# Side-chain substitutions in a minibinder against a Clostridium gasigenes DUF4325 domain

The surface covered by the binder combined hydrophobic and acidic side chains, mostly on helices, with the start of the target chain at one edge. The target was a DUF4325 domain-containing protein from Clostridium gasigenes, and the binder was a 74-residue helical design. All structures and outcomes here were predicted by modelling, and none was checked in the laboratory.

Target sequence: MDIKVRNILGENISIEDAILLREIVRTNINTGVTIDFEGFEKISSVFLNCLLSDLINKFGREYIFKQVNVKNLSNYTDFSRVVLGTTFQ

Starting binder: SNPEIVRDLKEKINRVFGKLKDNSKGVTLEQAFQAFVDKVEEIAKPKLTDDEASELLKLAVKRYKEVKRAIEAN

Predicted structure:
């Protein structure tokens, strides 16, 4: 499922929006999801962690990396690090 | 494309979230949101376009926020 964040959650997103997006992703995880951040200059690390941490804990990092794709994320490196569980080392 | 299904699901979400202020069923706001998202996913794959599914999810987010703000104000 392709999720255009600006369309579904609006232009001014908060941490609560990460929780709502998490539920949409969780429900669609088995068929795979693409999260499109077009229209946002940067998505905070707090938002990404709120979106992804519980999903990673429940399904495992490999499954989340496989099933969750992102588009138009200016800080994609931060997404990759959250999902893969690696800090820069 | 299925505009009648979209209309019926819009009416359903408006009815369900409109009643949540009464808390008459023990269903939480979060459970109602999840159940509706599940319903859209079940139907979207075989019957709805991505635009139709996105329209319904956008409405669900809007109703969730409206009910939550109403609860917090009271």
């Amino acid at each position: 499922m392709d999720i255009k964040v600006r369309n579904i959650l609006g232009e001014n997103i908060s941490i609560e929006d990460a929780i709502l997006l998490r539920e949409i992703v969780r429900t669609n995880i088995n068929t795979g999801v693409t999260i499109d951040f077009e229209g946002f200059e940067k998505i905070s690390s707090v938002f990404l962690n709120c979106l992804l941490s519980d999903l990673i804990n429940k399904f495992g990092r490999e499954y989340i990396f496989k099933q969750v794709n992102v588009k138009n994320l200016s800080n994609y490196t931060d997404f990759s690090r959250v999902v893969l569980g690696t800090t820069f080392q | 494309s299925n505009p009648e299904i979209v209309r019926d699901l819009k009416e359903k979400i408006n009815r369900v979230f409109g009643k949540l202020k009464d808390n008459s069923k023990g269903v939480t706001l979060e459970q109602a949101f999840q159940a509706f998202v599940d319903k859209v996913e079940e139907i979207a794959k075989p019957k709805l376009t991505d635009d139709e599914a996105s329209e319904l999810l956008k409405l669900a987010v809007k109703r969730y926020k409206e009910v939550k703000r109403a609860i917090e104000a009271n």

Binder helix 2 lay against target Leu20, Glu23, Ile24, Thr27 and Asn28. Helix 3 ran from target Met1 past Ile8 and Leu9 to Glu16 and Asp17. Each variant was built from and compared with the template, meaning the best design up to that point. Substitutions always refer to the binder.

## Lys65 to Ala

Lys65, on helix 3, formed a salt bridge with target Asp17. With alanine there, the design ranked far worse and could not be placed reliably on the target. A methyl group offers a carboxylate no partner, so the lost charge pair was the likely cause.

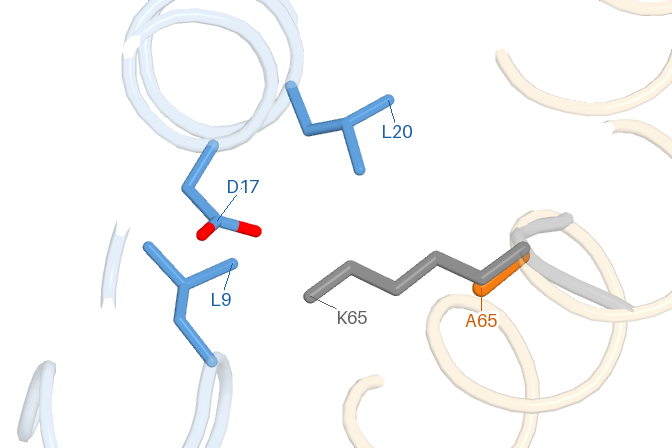
Lys65 to Ala, overlaid on the template's pose near target Leu9, Asp17 and Leu20, with the old side chain gray, the new one orange and target residues blue. Dashes in these pictures mark polar contacts in a single prediction; some don't hold up in repeat predictions, and the text doesn't count them.

## Val37 to Asp and Lys65 to Ala

This variant paired the same alanine with aspartate in place of Val37, a helix 2 residue resting against target Ile24 and Thr27. The predicted loss was large, and the binding mode uncertain. Burying an acid is generally costly, but Ala65 alone had already caused a large loss, leaving the aspartate's effect unknown.

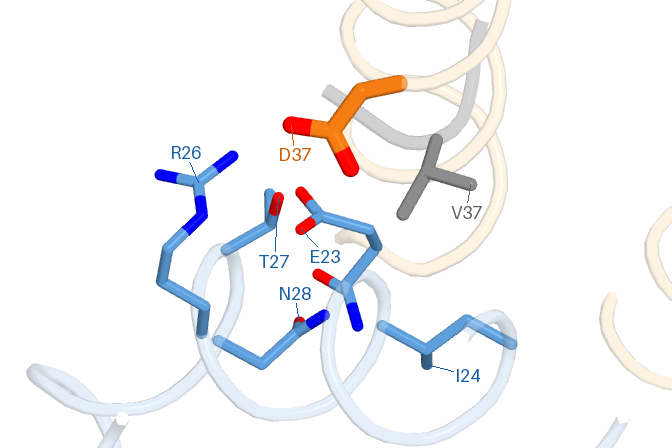
Val37 to Asp, overlaid near target Glu23, Ile24 and Thr27.

## Lys65 to Leu

Leucine was next to replace the lysine paired with target Asp17. Predicted binding was much weaker, with no dependable pose. Hydrophobic bulk apparently could not stand in for the charge.

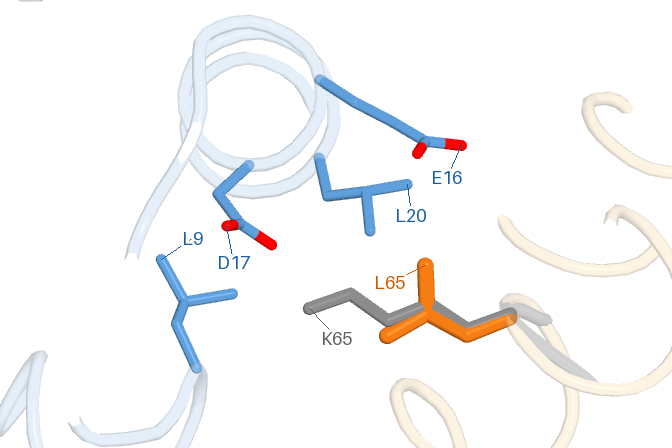
Lys65 to Leu, overlaid near target Leu9, Asp17 and Leu20.

## Lys45 to Thr and Lys58 to Trp

Lys45, on helix 2, only grazed target Thr31, while Lys58, on helix 3, lay against target Ile8. Changing them to threonine and tryptophan was predicted to be strongly deleterious, and the complex became uncertain. The indole may have fitted poorly, though the two effects could not be separated.

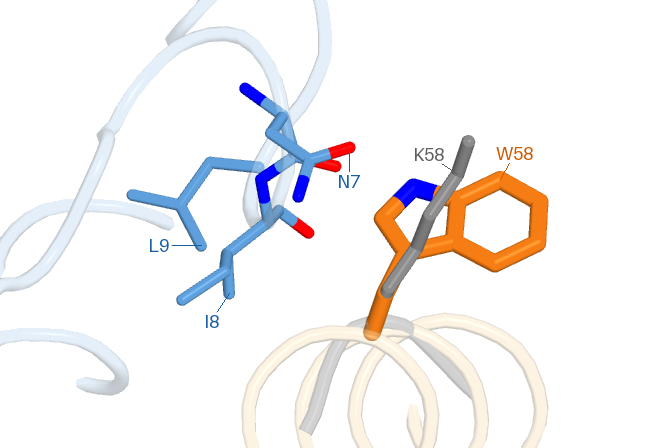
Lys58 to Trp, overlaid near target Asn7, Ile8 and Leu9.

## Lys58 to Leu

Here the lysine beside target Ile8 alone was changed, to leucine. The variant ranked far worse and lacked a convincing placement. Although leucine usually suits an isoleucine neighbor, this site may have needed lysine's longer chain or charged tip.

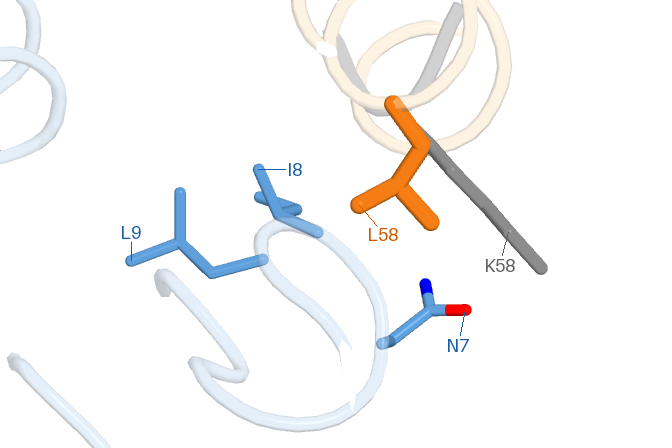
Lys58 to Leu, overlaid near target Asn7, Ile8 and Leu9.

## Ser54 to Asn

Ser54, on helix 3, made only glancing contact with target Asp2, Asn7 and Ile8. Asparagine brought a large predicted gain and was carried into the template.

Asn54 hydrogen-bonded to the backbone of target Asp2 and Lys4 and leaned against Ile8. Binder Asp50 also gained a hydrogen bond to the Asp2 backbone. An amide reaches farther than a serine hydroxyl and can both donate and accept hydrogen bonds, which probably suited this exposed strand edge.

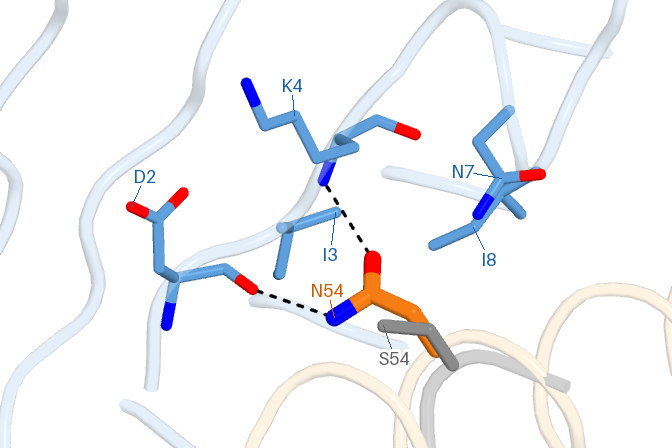
Ser54 to Asn, with target Asp2, Ile3, Lys4, Asn7 and Ile8.

## Val40 to Leu

Val40, on helix 2, had no consistent contact with the target. The leucine variant ranked plainly better and became the template. Leu40 made no lasting contact either, but binder Lys45 gained a hydrogen bond to target Thr31. The benefit may have been indirect, through internal packing or leucine's greater preference for helices.

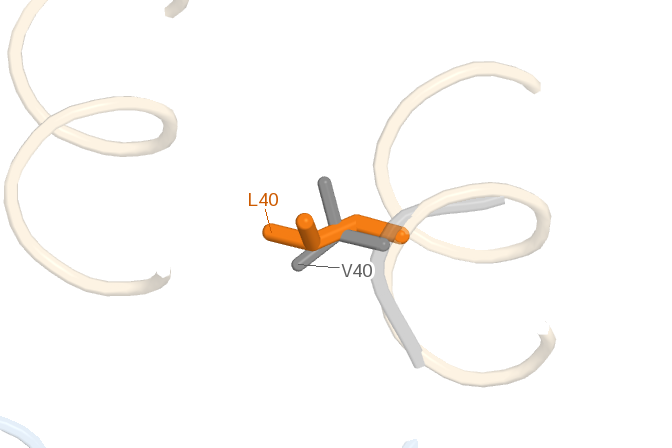
Val40 to Leu, with no target residue near enough to draw.

## Lys65 to Gln

Glutamine replaced the lysine that bridged to target Asp17. This was expected to reduce affinity sharply, and no reliable complex emerged. Small, hydrophobic and polar neutral replacements had now all fared badly, pointing to the positive charge as what mattered.

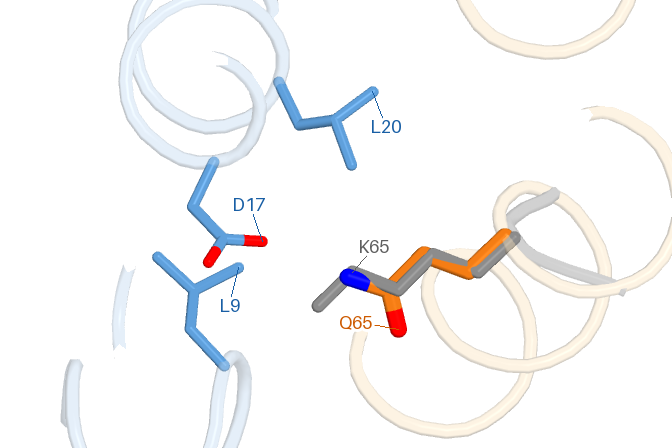
Lys65 to Gln, overlaid near target Leu9, Asp17 and Leu20.

## Leu57 to Lys

Leu57, on helix 3, nestled against target Ile8 and Ile24. Lysine there produced a large predicted loss and left the pose unresolved. It probably forced a charge into a hydrophobic patch where it could shed water only at high cost.

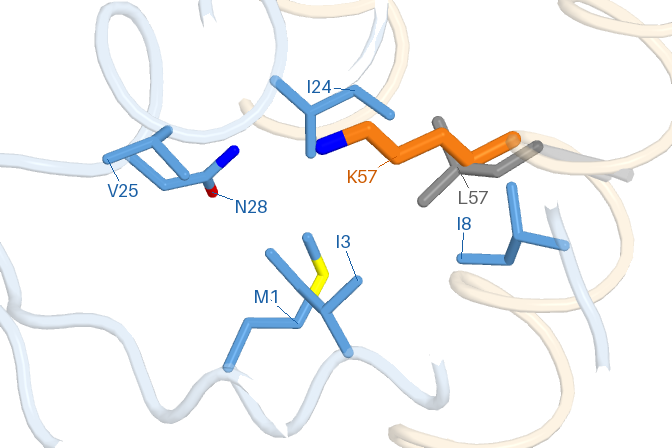
Leu57 to Lys, overlaid near target Met1, Ile3, Ile8 and Ile24.

## Lys58 to Arg

The lysine lying along target Ile8 was exchanged for arginine. The change was predicted to be roughly neutral, so the template kept lysine. Arg58 touched both Ile8 and Asn7. Set against the leucine result, this suggested that the position suited a long, flexible, basic side chain.

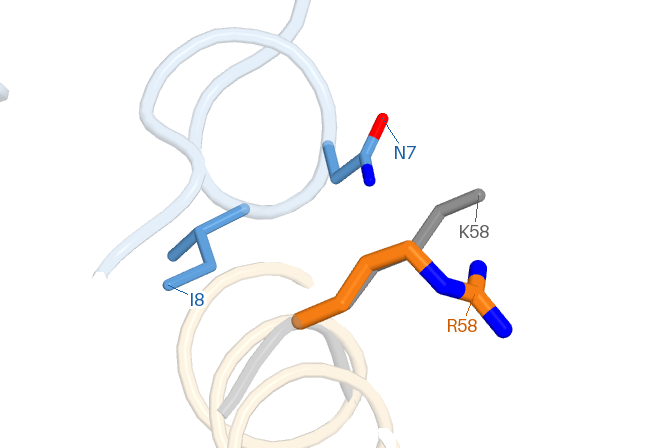
Lys58 to Arg, with target Asn7 and Ile8.

## Asp50 to Glu

Asp50, on helix 3, contacted target Met1 and hydrogen-bonded to the backbone of Asp2. Lengthening it to glutamate made predicted binding much weaker. Glu50 lost both interactions and brought its carboxylate close to that of target Asp2. One extra methylene seemed to have traded a hydrogen bond for repulsion.

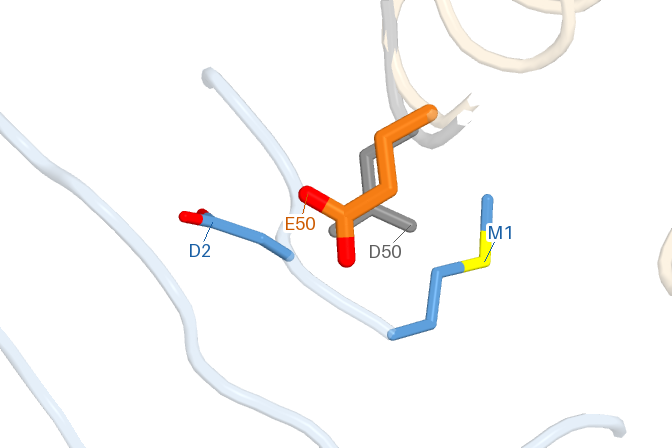
Asp50 to Glu, with target Met1 and Asp2.

## Asn54 to Ser and Leu57 to Tyr

Asn54, which bonded to the target's Asp2 and Lys4 backbone and touched Lys4 and Ile8, reverted to serine. Leu57, against target Ile8 and Ile24, became tyrosine. The pair ranked far worse, without a trustworthy pose. Given the earlier comparison at position 54, serine could explain much of the loss, so tyrosine could not be judged separately.

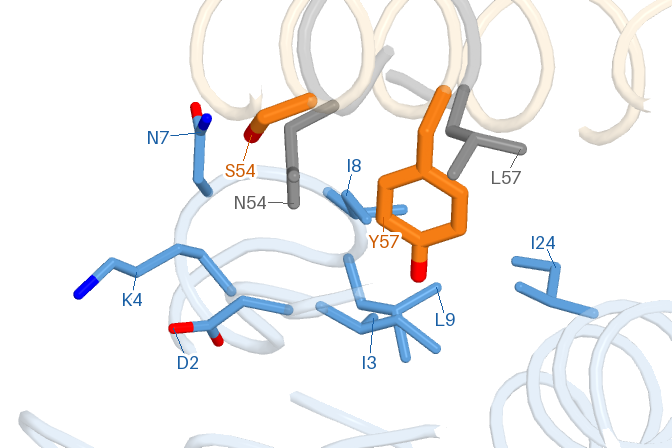
Asn54 to Ser and Leu57 to Tyr, overlaid near target Asp2, Lys4, Ile8 and Ile24.

## Gln34 to Lys and Lys39 to Ile

On helix 2, Gln34 brushed target Glu23 and Arg26, and Lys39 made no persistent target contact. Together, lysine at 34 and isoleucine at 39 were expected to enhance affinity greatly, and both entered the template.

Neither new residue held a contact with the target, but their neighbors changed partners. Binder Phe33 gained target Ile19 and released Ile24, Phe36 reached Leu20, and Val37 left Ile24 and Thr27 for Glu23. Helix 2 appeared to have reseated itself. The contacts did not reveal why, or which substitution was responsible.

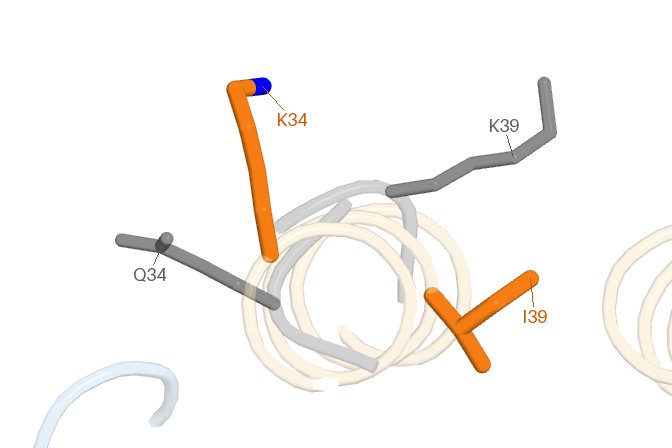
Gln34 to Lys and Lys39 to Ile, with the earlier binder overlaid on the variant's pose and no target residue near enough to draw.

## Val61 to Leu

Val61, on helix 3, touched target Leu9. With leucine the design ranked about the same, and the template retained valine. Leu61 reached target Ile8, Leu9, Leu20 and Ile24, and binder Ala53 picked up target Met1. The site evidently had room, but broader contact did not translate into stronger predicted binding.

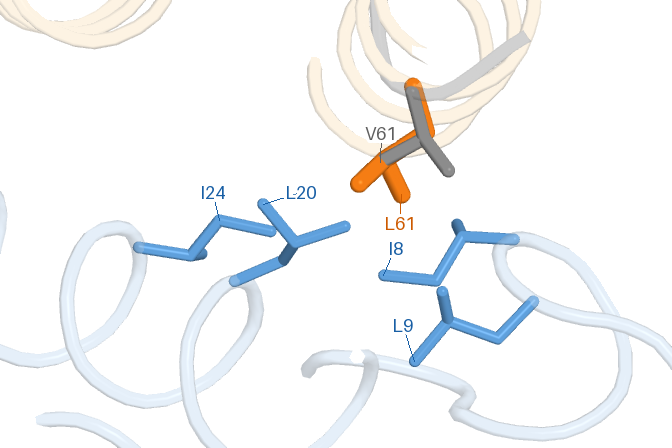
Val61 to Leu, with target Ile8, Leu9, Leu20 and Ile24.

## Leu57 to Trp and Lys58 to Trp

Tryptophan replaced both Leu57, against target Ile8 and Ile24, and Lys58, against Asn7 and Ile8. A large predicted loss followed, with the binder's position in doubt. Adjacent indoles may have crowded Ile8, although neither was tested alone.

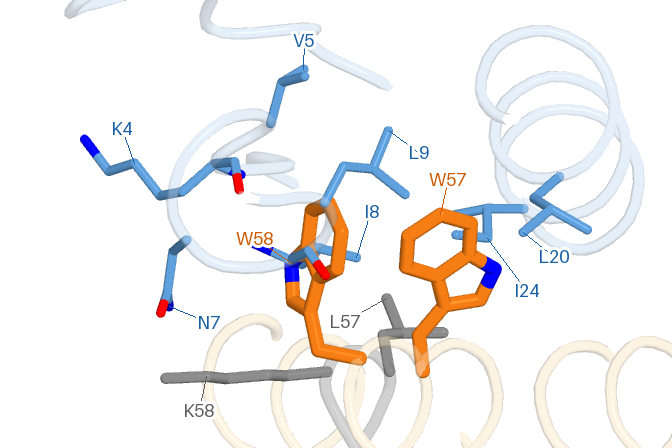
Leu57 to Trp and Lys58 to Trp, overlaid near target Asn7, Ile8 and Ile24.

## Leu40 to Val

In the current template, Leu40 lay against target Glu23, Ile24 and Thr27. Returning it to valine was predicted to be strongly deleterious.

Val40 lost those contacts. Binder Phe33 and Val37 went back to their earlier partners, and Phe36 let go of target Leu20. Leucine's extra reach probably supported the reseated helix, which would explain why it mattered more here than when first introduced.

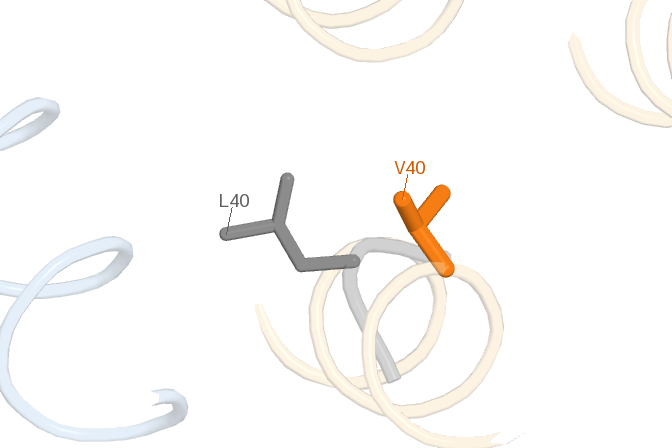
Leu40 to Val, with the template overlaid on the variant's pose and no target residue near enough to draw.

## The final design and what the target favored

The best design carried Gln34 to Lys, Lys39 to Ile, Val40 to Leu and Ser54 to Asn. It ranked far better than the start, and its interface was predicted with confidence.

Final binder: SNPEIVRDLKEKINRVFGKLKDNSKGVTLEQAFKAFVDILEEIAKPKLTDDEANELLKLAVKRYKEVKRAIEAN

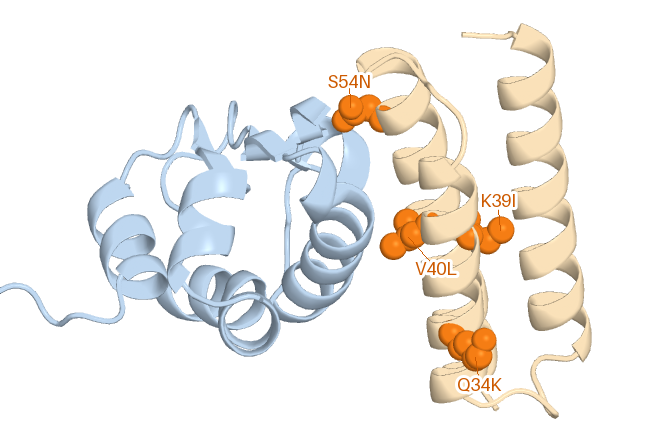
The final complex, with the target pale blue, the binder pale orange and side chains that differ from the start as orange spheres.

The predictions favored a hydrophobic center with closely matched polar groups at its edges. Binder Leu57 covered target Ile8 and Ile24, Leu40 met Glu23, Ile24 and Thr27, and either valine or leucine served at 61, beside Leu9. Binder Phe33, Phe36 and Tyr64 surrounded target Leu20, though they were never varied. Lys34 and Ile39 were supported only as a pair.

At the target's first strand, the models preferred the short acid Asp50 and the amide Asn54 for backbone hydrogen bonds. Position 58 accepted lysine or arginine, and position 65 called for a positive charge facing target Asp17. Untested salt bridges joined binder Lys68 to target Glu16 and binder Glu41 to target Arg26.

The predictions argued against neutral residues at 65, lysine at 57, leucine at 58, glutamate at 50, serine at 54 and valine at 40. Aromatics at 57 or 58 also warranted caution, although they appeared only alongside other substitutions.